Nanobody mutations at an interface with a Caulobacter MmcQ/YjbR protein

Target, a MmcQ/YjbR family DNA-binding protein from Caulobacter: MTPEAFRKLVLSFPRAREREVLGTREYRVRDRAFATWGWPQDGWITVKVPASEQEAFIRRYAACQSIPGRPGVMRLYLADVEENDIRPVVDAAWKLAVALD

Starting nanobody, numbered sequentially rather than by an antibody scheme: QVQLQESGGGSVQPGGSLTLSCAASGYTSSIAVMGWFRQAPGKENEGVAAIIVELGSTTYADSVKGRFTISRDNAKDTVYLRMNSLKPEDTAIYYCASSTDMFISREDMKYWGQGTQVTVSS

Folding the sequences together gives this model.
Amino acid sequence: MTPEAFRKLVLSFPRAREREVLGTREYRVRDRAFATWGWPQDGWITVKVPASEQEAFIRRYAACQSIPGRPGVMRLYLADVEENDIRPVVDAAWKLAVALD
Amino acid sequence: QVQLQESGGGSVQPGGSLTLSCAASGYTSSIAVMGWFRQAPGKENEGVAAIIVELGSTTYADSVKGRFTISRDNAKDTVYLRMNSLKPEDTAIYYCASSTDMFISREDMKYWGQGTQVTVSS
Repeated sequence: MTPEAFRKLVLSFPRAREREVLGTREYRVRDRAFATWGWPQDGWITVKVPASEQEAFIRRYAACQSIPGRPGVMRLYLADVEENDIRPVVDAAWKLAVALD
Repeated sequence: QVQLQESGGGSVQPGGSLTLSCAASGYTSSIAVMGWFRQAPGKENEGVAAIIVELGSTTYADSVKGRFTISRDNAKDTVYLRMNSLKPEDTAIYYCASSTDMFISREDMKYWGQGTQVTVSS
């Protein structure tokens, strides 16, 4: 999916806001970030989900990659991702951010 | 808990170079991101550079790209900011910061150093 489609998807969640950070984009609810574009590198996104849900997402979606030592944090190459596949992942990340707030 | 200590600040002429260091101590295995921030007089705190501990990926503010380099010594839990081609606009207090998450905004940082002054003037 395109960066613009990802941005639109993430911003469709209640109180989700975008911030430009060091040439990347960060998505947050108040003080809790839950997704990025252009980090950890160009063309990639990061999504933070509950650690207990991470393994199920990785099994279901081949595009989800873990980051060593960071439970619940996944990275994806956005060009390989379809909106209907990533929407449940973004929903889980947004719910986590709201619950921790 | 994590403690951060900056060093290496000082005064230089325009076009000069400085290297800042940030030593981390305490529960350093929890650190996911380390970054440098700066605050000039009368301006807001802004991000300068960030590095992911596990991946080594880096990013920079547009104003410092090509002049500044962030790096990390994995063995020493120490992050460096090499600053070349310094300009008067780079004059600020520089802060080291760290997060246990992969996010790099000022608001995502949990631990902060006390700051070190960098002054660029003729």

All structures here were modeled, and every effect on binding is a prediction rather than a measurement.

Mutant 1. The CDR3 mutation S105->I reduced predicted binding. The serine had rested against target V21 and hydrogen-bonded to target E26. Isoleucine lay instead against target R19, E26 and R28, which probably traded a useful hydrogen bond for a nonpolar group among charged side chains. The starting design remained the incumbent.

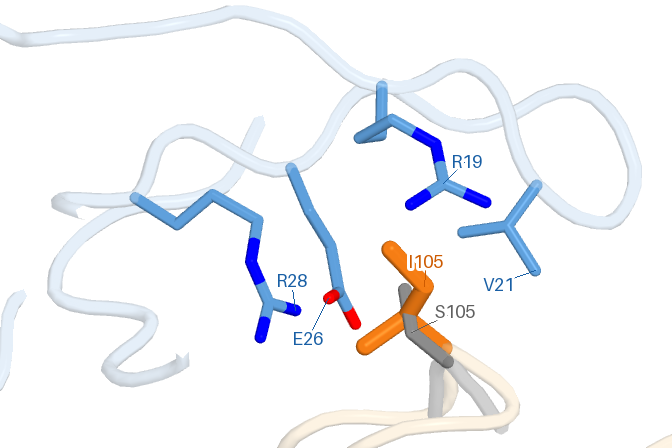
S105->I is shown with target R19, V21, E26 and R28, with the old side chain in gray, the new one in orange and the target residues in blue. Dashes in these pictures mark polar contacts in a single prediction; the text follows the consensus of the predictions, so the two can differ.

Mutant 2. With T58->I in CDR2, predicted binding was essentially unchanged. Both side chains only grazed target W39, so the extra hydrophobicity apparently had little to act on. The neighboring binder residue S57 gained contact with W39, but the mutation was not kept.

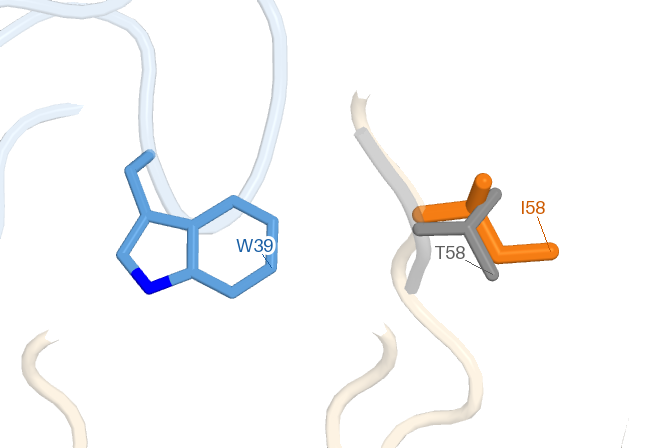
T58->I is shown with target W39.

Mutant 3. For D108->S in CDR3, the predicted effect was positive. The aspartate had formed a salt bridge with target R28 but also sat close to the like charge of target E26. The small, neutral serine merely brushed target E26 and A33. Relief of the repulsion seems to have outweighed the lost salt bridge, and this mutant became the incumbent.

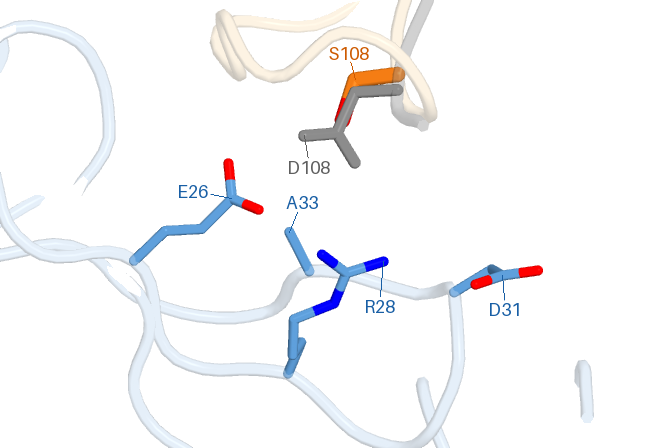
D108->S is shown with target E26, R28, D31 and A33.

Mutant 4. Computed binding went down when S30->Y in CDR1 was combined with S108->R in CDR3. Tyrosine, like the serine before it, made only marginal contact with target R70. Arginine at 108 brought a positive charge near target R32. Either charge at 108 could therefore meet a like-charged neighbor, which may explain the advantage of serine, although the tyrosine could have shared in the loss. Neither mutation was retained.

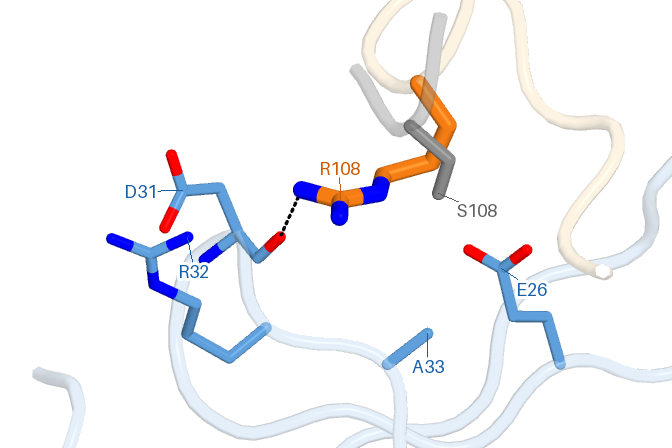
S108->R is shown with target E26, D31, R32 and A33.

Mutant 5. The CDR2 pair T58->M and T59->Y was disfavored by the calculation, and the incumbent stood. Methionine made no lasting contact with the target. Tyrosine kept the contacts of T59 with target L22 and W39 and reached T24, but hydrogen-bonded to the backbone of P40 instead of L22. Binder M102 lost its backbone hydrogen bond to W39 while gaining nonpolar contact with it, and binder L55 left target I67. The bulky ring may have disturbed the fit around W39, but it was not tested alone.

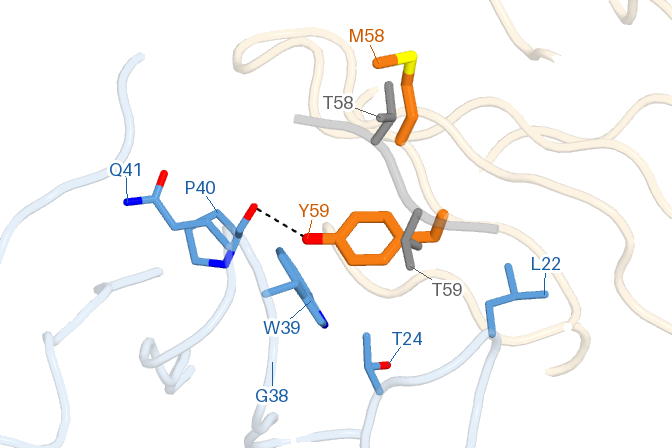
T59->Y and T58->M are shown with target L22, T24, W39 and P40.

Mutant 6. Together, L55->I in CDR2 and I104->V in CDR3 had a negative predicted effect. Isoleucine at 55 still met target P40 but no longer I67, and the shorter valine at 104 kept target L22 and W39 but lost V21. Both conservative changes thinned the hydrophobic contact, a plausible cause that could not be assigned to either one. Both were discarded.

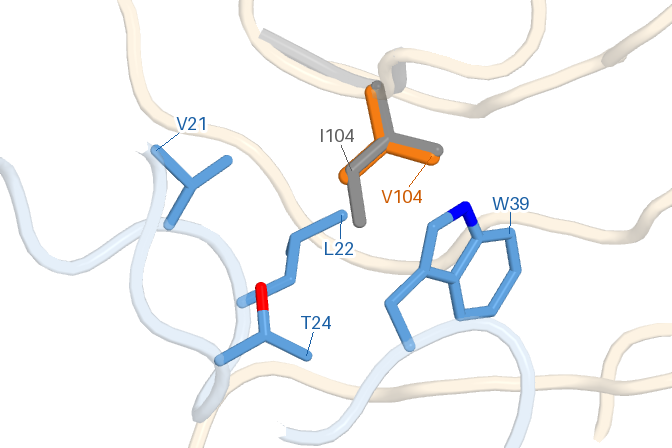
I104->V is shown with target V21, L22, T24 and W39.

Mutant 7. F103->Y in CDR3 sharply reduced predicted binding and was rejected. Phenylalanine had lain along the target strand from A33 through T36 and against K48. Tyrosine lost the contacts with F34 and A35, and binder L55 slipped from target I67. The site probably had no room or bonding partner for the added hydroxyl, which is costly to bury unpaired.

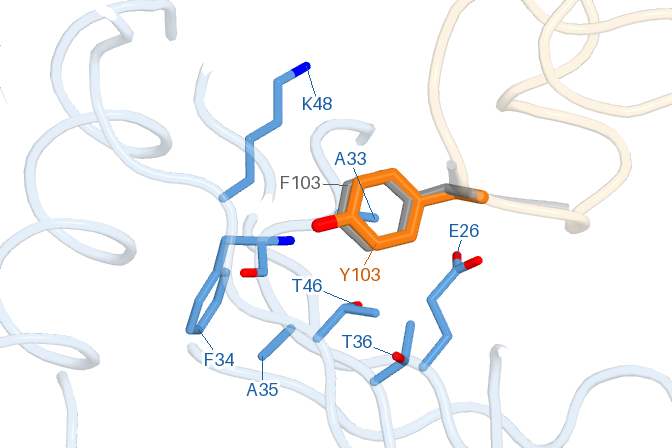
F103->Y is shown with target A33, F34, A35, T36 and K48.

Mutant 8. The mutation E54->Q in CDR2 left computed binding about where it was. Glutamate had only skimmed target P68, and glutamine skimmed P68 and R70, so removing the charge broke no salt bridge. Binder L55 again lost target I67, which suggested that this contact mattered little by itself. The incumbent was unchanged.

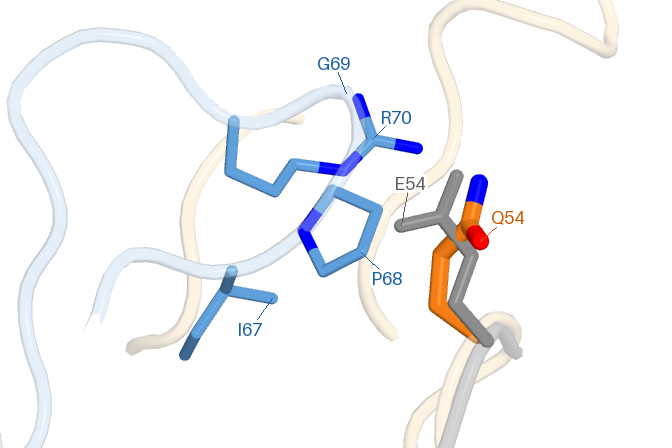
E54->Q is shown with target I67, P68, G69 and R70.

Mutant 9. Predicted binding was improved by I52->N with E54->D, both in CDR2. Asparagine preserved the contacts of isoleucine with target W39 and P40. Aspartate, though shorter than glutamate, lay against target I67 and formed a salt bridge with R70. Binder S57 and M102 gained contact with target P40 and T46, respectively, while binder L55 lost I67 and binder D101 lost its salt bridge to K48. The new pairing with R70 was a plausible source of the gain, but neither mutation was isolated. Both passed into the new incumbent.

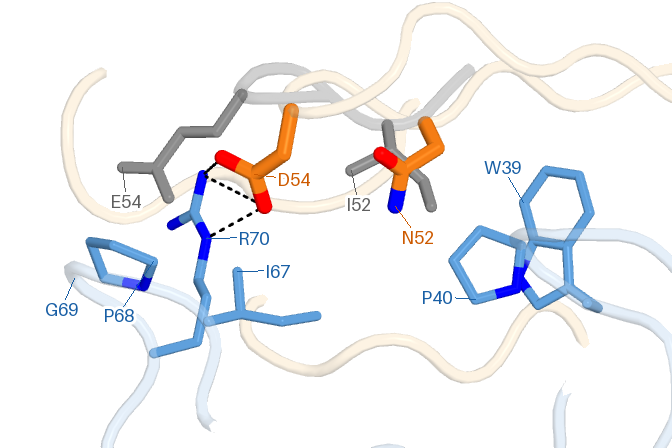
I52->N and E54->D are shown with target W39, P40, I67 and R70.

Mutant 10. With F103->W, computed binding went down. Tryptophan touched the same target residues as phenylalanine, A33 through T36 and K48, so the local contacts did not explain the loss. The larger ring may have shifted the nanobody: among other changes, binder M102 lost target T46, and binder D62 approached the like charge of target E20. Phenylalanine was retained.

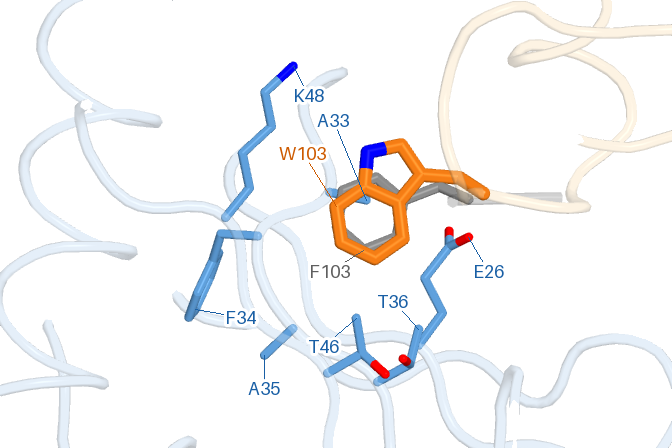
F103->W is shown with target A33, F34, A35, T36 and K48.

Mutant 11. T58->I, repeated on the newer incumbent, again made no appreciable difference to predicted binding. Either side chain stayed at the fringe of target W39, consistent with a peripheral position. Threonine stayed.

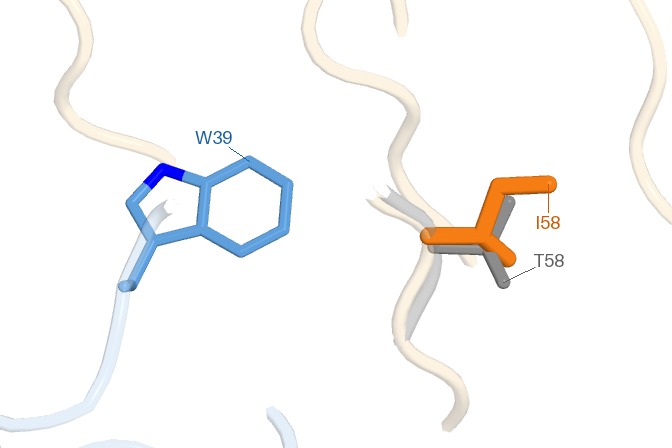
T58->I is shown beside target W39.

Mutant 12. The predicted effect of M102->N in CDR3 was neutral. Methionine had contacted target T46 and V73 while its backbone hydrogen-bonded to W39. Asparagine kept the backbone bond and T46, gave up V73, and added contact with P40 and a side-chain hydrogen bond to W39. The exchange seemed to balance, suggesting that the position did not need a hydrophobic residue. It was not carried forward.

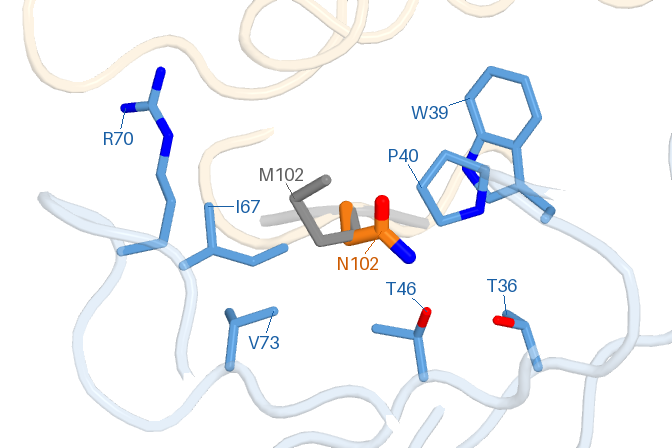
M102->N is shown with target W39, P40, T46 and V73.

Mutant 13. M102->D was favored by the calculation and gave a new incumbent. Aspartate also kept the backbone bond to target W39 and lost V73, but it hydrogen-bonded to T46 and formed a salt bridge with R75. Binder D54 paired with R75 as well, binder D101 regained target K48, and binder L55 met target Q41. Since the similarly sized asparagine had brought no gain, the negative charge was probably what suited this basic patch.

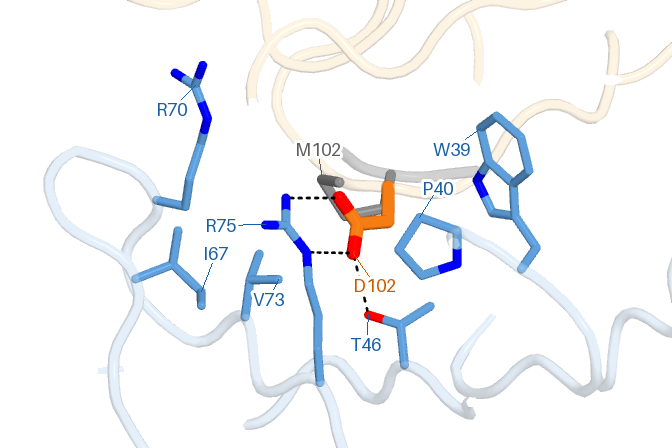
M102->D is shown with target W39, T46, R70 and R75.

Mutant 14. Combining D102->Y and I104->P in CDR3 had a strongly negative predicted effect. Tyrosine spread across target P40, T46, I67, R70 and V73, but the hydrogen bond to T46 disappeared, as did the salt bridges from binder positions 102 and 54 to R75. Proline kept target V21 and W39 but lost L22, and binder F103 lost target A35. Both the missing charge and a proline-constrained loop could have contributed. Neither mutation was kept.

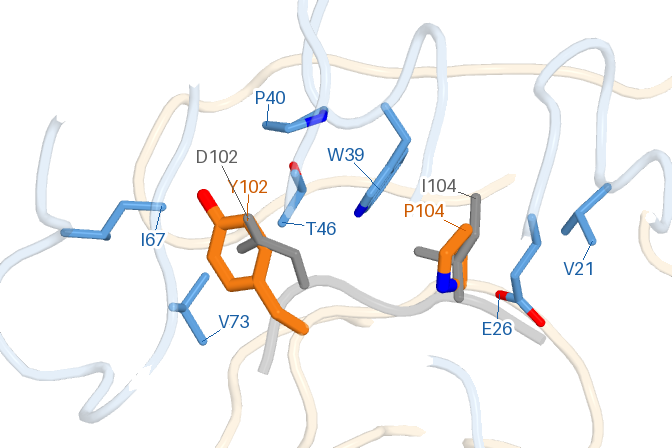
D102->Y and I104->P are shown with target V21, W39, P40, T46, I67 and V73.

Mutant 15. After I31->L in CDR1, predicted binding was practically the same. This position hydrogen-bonded to target R70 through its backbone, which leucine could do as well as isoleucine. The incumbent kept I31.

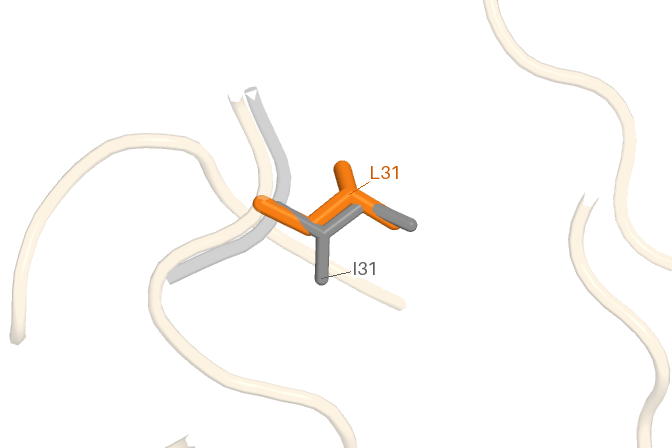
I31->L is shown with no target residue near enough to be drawn.

Mutant 16. V33->T in CDR1 together with F103->S in CDR3 reduced predicted binding. Neither valine nor threonine at binder position 33 engaged the target consistently. Serine at 103 hydrogen-bonded to target E26 but gave up all of the ring's contacts with target A33 through T36 and K48. That uncovered surface was the likelier cause, though the two mutations were not separated. The incumbent stood.

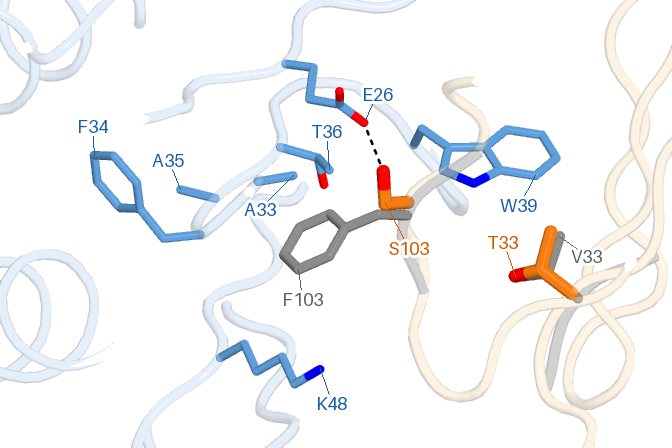
F103->S and V33->T are shown with target E26, A33, F34, A35, T36 and K48.

Mutant 17. The charge reversal D102->R was disfavored by the calculation. Arginine kept the backbone bond to target W39 and lay against P40, T46, I67 and V73. However, it lost the hydrogen bond to T46 and the salt bridge to R75, and binder D54 lost R75 too. Broader contact evidently did not make up for the missing charge pairing, and aspartate was retained.

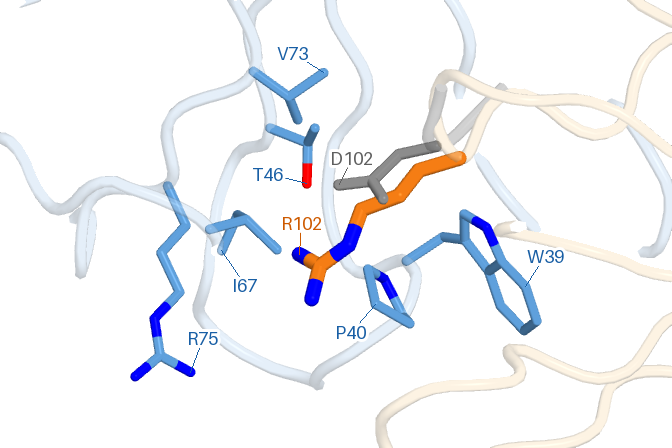
D102->R is shown with target W39, P40, T46, I67, V73 and R75.

The best design overall was mutant 13, which carried I52->N, E54->D, M102->D and D108->S. Its interface was modeled with confidence, and its predicted binding was greatly improved over the start.

Final nanobody: QVQLQESGGGSVQPGGSLTLSCAASGYTSSIAVMGWFRQAPGKENEGVAAINVDLGSTTYADSVKGRFTISRDNAKDTVYLRMNSLKPEDTAIYYCASSTDDFISRESMKYWGQGTQVTVSS

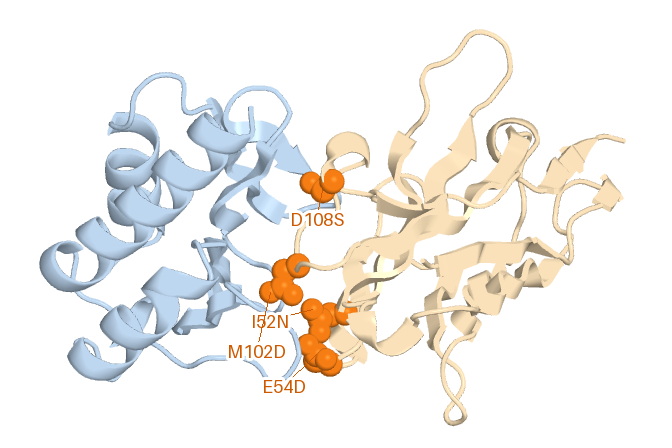
The whole final complex is shown with the target in pale blue, the nanobody in pale orange and the side chains that differ from the start as orange spheres.

For this target, the predictions favored a close-fitting hydrophobic center in CDR3. Phenylalanine at binder position 103 covered target A33 through T36 and K48, and isoleucine at 104 met target V21, L22 and W39. Around this center, binder N52, L55, S57 and T59 lined the target's W39 and P40 loop, with T59 also hydrogen-bonded to the L22 backbone. Binder positions 31 and 58 tolerated the swaps tested on them alone, without gain.

The predictions also favored short acidic side chains facing the target's basic patch: aspartate at 102 toward R75 and, with less direct evidence, at 54 toward R70 and R75. Binder D101 and E107, never varied, paired with target K48 and with R19 and R28, respectively. Where target charges were mixed, around E26 and R28, small neutral serines were preferred at 105 and 108. The choices to avoid were tyrosine or tryptophan at 103, arginine at 102, isoleucine at 105 and aspartate at 108. Paired mutations also cautioned against serine at 103, arginine at 108, tyrosine at 59 or 102, and valine or proline at 104.